Mutating a minibinder against a bacterial acetyltransferase

The target is [ribosomal protein bS18]-alanine N-acetyltransferase from Gammaproteobacteria.

Target sequence: MSAVLKQPAVSLRPMDPSDLSAIMAIEHRAYDYPWSEGVFLDCLRVGYCCWVCTNGEAIVGYAVMSVGGGEAHLLNICVSPEFRRQGLGRRLLDHMLDLAQQHNSDMALLEVRASNLAAIGLYRSMGFNEVGLRMGYYPAPNGKEDAIILARSLML

Starting binder: SEIVDELMRRVRRALRENPELPESIDEAIEVIEKEFEEGNVREALRKLAEIYGGEYDELEEIFREIPEYGEELDLFLRRVLILFRLRQ

Every structure and effect described here is a computed prediction, not a measurement.

Problem: Is R79Q likely to hurt the starting binder's interaction with the target?

Solution: No, it is predicted to help. In binder helix 5, both side chains rest against target V46 and Y48, but glutamine adds a hydrogen bond to Y48. A shorter, neutral amide probably suits this uncharged patch. This variant becomes the working design, on which mutations are made and judged until a better one replaces it.

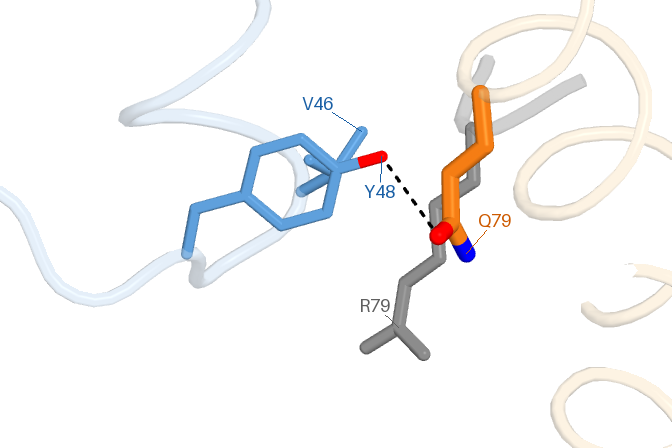
R79Q, with the old side chain in gray, the new one in orange, and target V46 and Y48 in blue. The close-ups each come from a single predicted structure, whose polar contacts are dashed; the text goes by what most predictions agree on, which may be fewer bonds.

Problem: Rate D5H/Q79L/L86K: helps, hurts, or neutral?

Solution: Hurts, by prediction. Binder position 5 loses its packing against target G68, and leucine at 79 cannot keep the hydrogen bond to target Y48. Lysine at 86 trades hydrophobic contact with target W35 and L75 for a salt bridge to E111, and the binder shifts. No single mutation can be blamed.

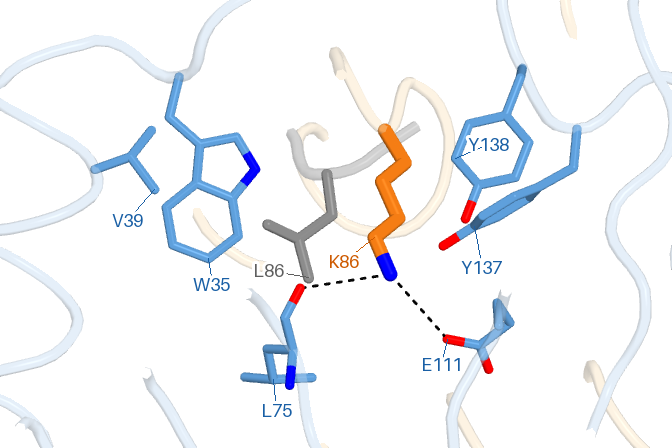
L86K among target W35, L75 and E111.

Problem: Is binding preserved in the L86W variant?

Solution: No, predicted binding is reduced. Tryptophan in helix 5 still meets target W35 but exchanges L75 for Y137. The binder moves, and its I82 loses contact with target V46, suggesting that the ring is too bulky here.

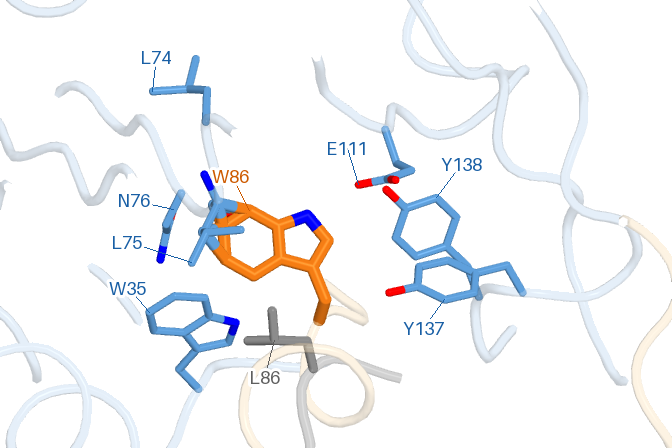
L86W with target W35, L75 and Y137.

Problem: Is I82K tolerated without loss of affinity?

Solution: No, predicted affinity falls sharply. Binder I82, in helix 5, nestles among target D42, C43, V46 and Y48. The variant cannot be placed reliably, but burying a charge in this partly hydrophobic site is a plausible cost.

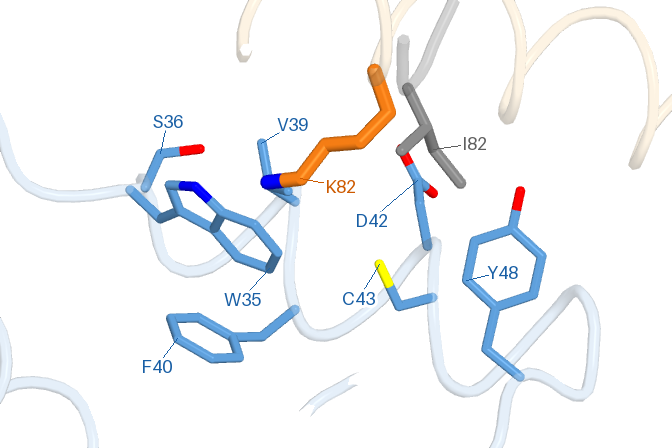
I82K overlaid on the earlier design's pose, near target D42, C43 and Y48.

Problem: Does binding get worse or better with R12Y?

Solution: Most likely neither, as computed. In binder helix 1, tyrosine reproduces arginine's hydrogen bond to target S66 and its contact with H73, so the positive charge seems dispensable. The working design keeps R12.

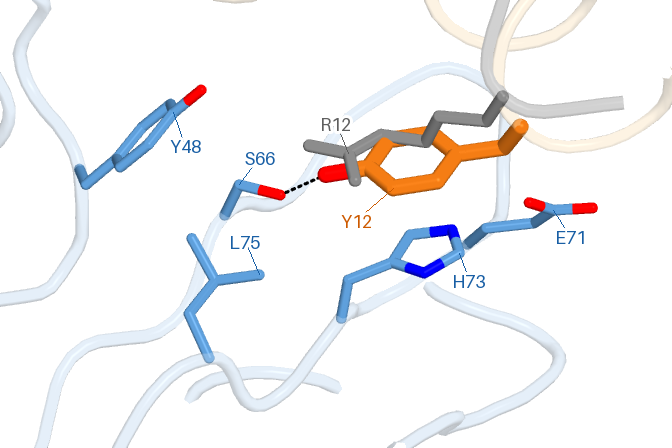
R12Y beside target S66 and H73.

Problem: Would S24H/L86A disrupt binding?

Solution: No, it enhances predicted binding. Binder position 24 has no lasting target contact before or after. Alanine at 86 gives up target L75 but stays against W35 and adds a backbone hydrogen bond to it. Binder R16 gains a salt bridge to target E71, while binder L21 and R87 reach target Y137. A smaller residue at 86 may let the helix settle, though its effect is not isolated. Both mutations are kept.

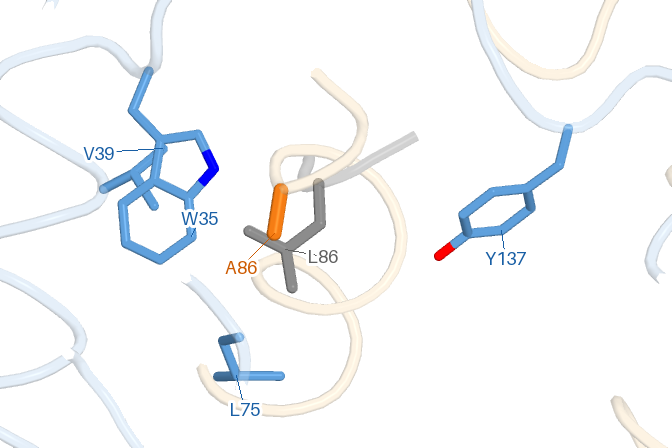
L86A with target W35, L75 and Y137.

Problem: Is P19M/Q88Y likely to hurt the interaction?

Solution: Yes, it is expected to. The binder's terminal Q88 hydrogen-bonds to target E27, W35 and N76, and through its backbone to R113. Tyrosine abandons this network to lie against target P139. Binder position 19, in helix 2, also loses a backbone hydrogen bond with target M135. Either loss could matter.

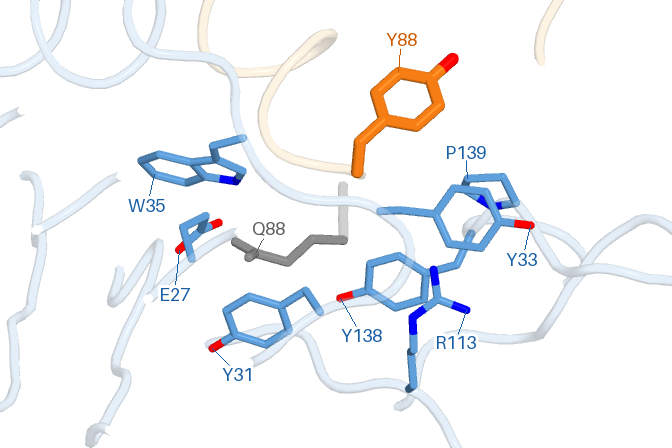
Q88Y amid target E27, W35, R113 and P139.

Problem: Does R78N/R85A help, hurt, or leave things unchanged?

Solution: It hurts predicted binding severely. Both helix 5 arginines form salt bridges with target D42, and they also cover target V39, R45 and V46. The variant has no reliable placement, but short, neutral replacements presumably sacrifice both charge pairing and packing.

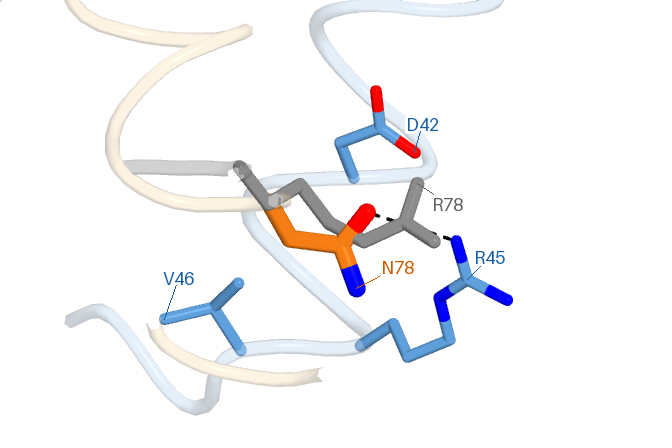
R78N near target D42, R45 and V46.

Problem: Is binding preserved with Q79M/Q88Y?

Solution: No, modelled binding is reduced. Methionine still touches target V46 and Y48 but loses the hydrogen bond, and tyrosine again exchanges the terminal polar network for target P139. Two setbacks sharing Q88Y suggest that glutamine matters there, although neither tests it alone.

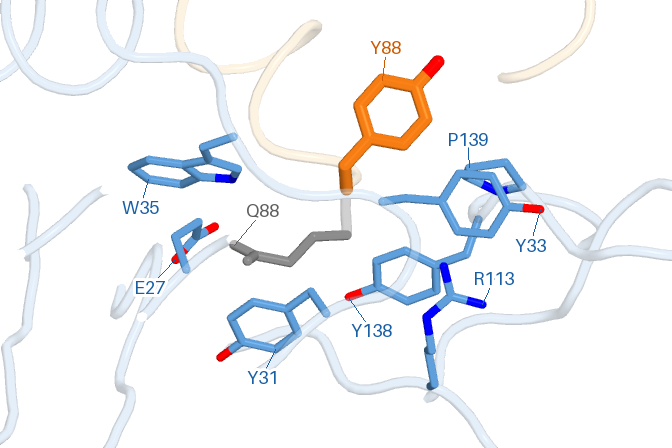
Q88Y with target E27, Y31, W35 and P139.

Problem: Is L21T/E55L/R85K tolerated without loss of affinity?

Solution: Yes, and predicted affinity even improves. In binder helix 2, position 21 swaps packing against target Y137 for hydrogen bonds with the M135 backbone. Lysine at 85 keeps target V39 but lacks the salt bridge to D42, while binder loop position 55 makes no steady contact. The new hydrogen bonds, along with binder I82 regaining target V46, may outweigh the lost bridge. All three mutations join the working design.

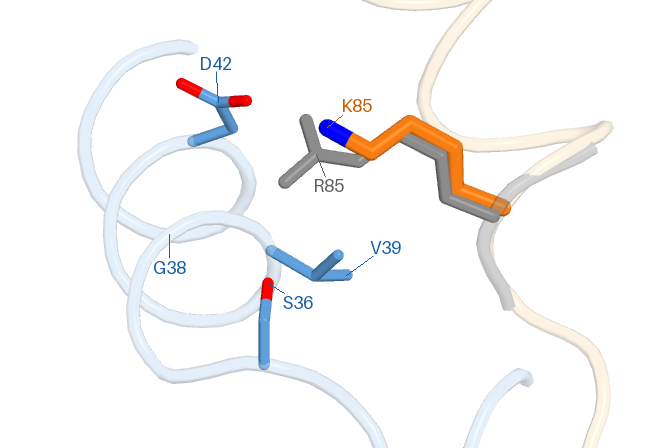
R85K beside target V39 and D42.

Problem: Does L15Y make binding worse or better?

Solution: Worse, by prediction. This helix 1 position keeps its backbone hydrogen bond to target R134, and the ring adds packing there. However, binder T21 loses its backbone pairing with target M135, and binder R9 and P19 lose packing. The local gain may come at its neighbours' expense.

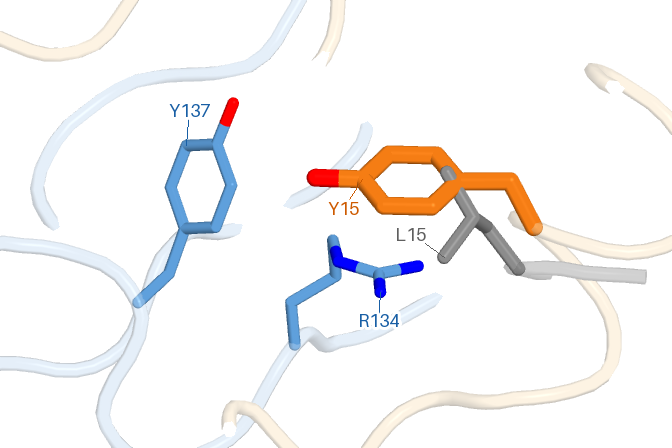
L15Y near target R134 and Y137.

Problem: Would P22D/E38R/Y56S disrupt binding?

Solution: No, it enhances computed binding. Where proline made no steady contact, aspartate in binder helix 2 forms a salt bridge with target R134 and leans on Y137. Binder positions 38 and 56 have no regular target partners, so this charge pairing is the likeliest explanation, though it is not tested alone. All three mutations are carried forward.

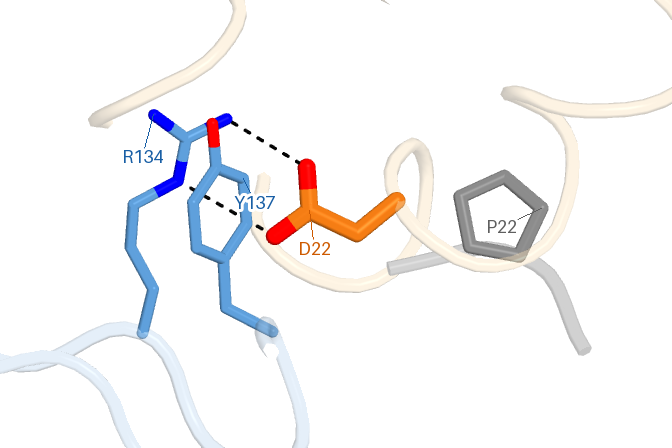
P22D with target R134 and Y137.

Problem: Is R12A/I82F/K85R likely to hurt the interaction?

Solution: Yes, the predicted loss is large, and no reliable arrangement emerges. Alanine probably cannot reach target S66 and H73, and phenylalanine may crowd the site beside target C43 and V46. Arginine at 85 was accommodated earlier, making it a less likely cause.

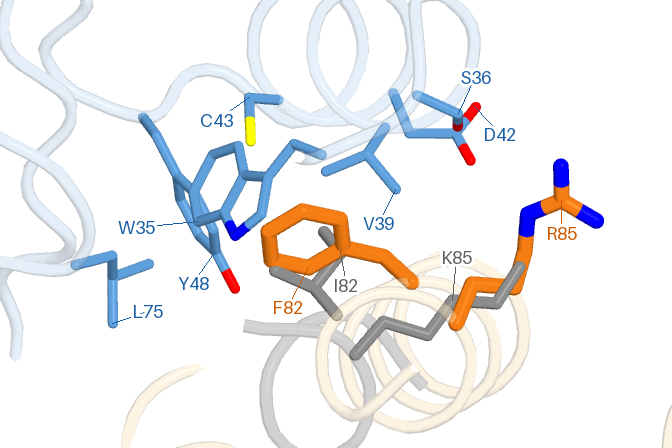
I82F and K85R near target V39, D42, C43 and Y48.

Problem: Rate K85Q: helps, hurts, or neutral?

Solution: Neutral, by prediction. Glutamine lies against target V39 as lysine does, suggesting that this helix 5 position needs no charge. The working design keeps K85.

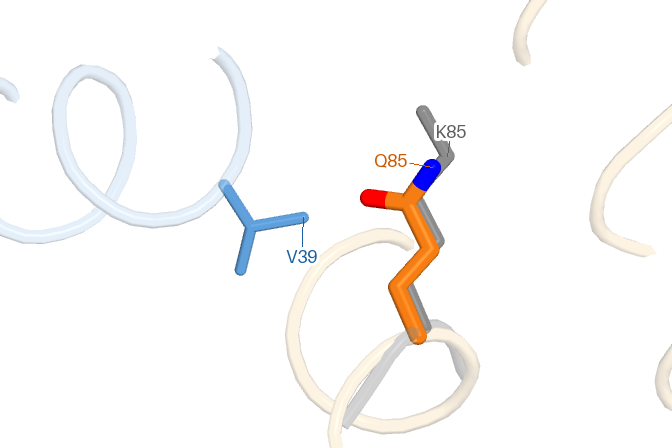
K85Q beside target V39.

Problem: Is binding preserved in the L15D variant?

Solution: No, predicted binding is reduced. Leucine now only grazes target R134, whereas aspartate makes a salt bridge and a backbone hydrogen bond to it. Those gains do not explain the result. The cost may lie elsewhere: binder D22 loses target Y137, and binder R87 approaches the similarly charged target R134.

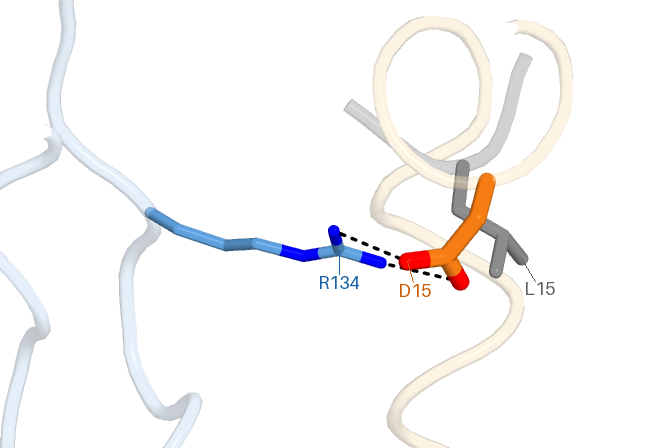
L15D beside target R134.

The best design carries L21T/P22D/S24H/E38R/E55L/Y56S/R79Q/R85K/L86A and is predicted to bind far better than the starting binder.

Final binder: SEIVDELMRRVRRALRENPETDEHIDEAIEVIEKEFERGNVREALRKLAEIYGGLSDELEEIFREIPEYGEELDLFLRQVLILFKARQ

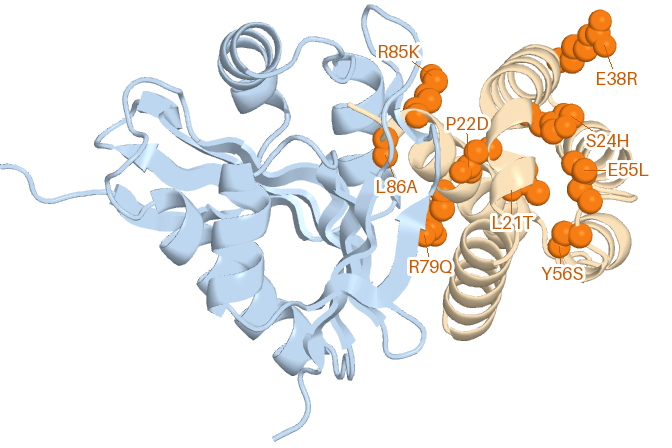
The final complex, with the target pale blue, the binder pale orange, and side chains that differ from the start as orange spheres.

The predictions favor an interface built on binder helix 5 and its tail. They prefer hydrophobic I82 against target C43, V46 and Y48, and a neutral hydrogen-bonding Q79 beside target Y48. Combined mutations also point to a positive residue at 78 facing target D42, a small one at 86 against target W35, and glutamine at 88 reaching target E27 and N76. Binder position 85 accepts lysine or glutamine against target V39.

Beyond that helix, binder position 12 can use arginine or tyrosine to reach target S66 and H73, and the favored combinations include threonine at 21 and aspartate at 22, the latter facing target R134. The predictions discourage lysine at binder position 82, extra bulk at 86, tyrosine or aspartate at 15, and variants that strip polar contacts from 78, 79 or 88. A new contact is best judged together with what it displaces elsewhere.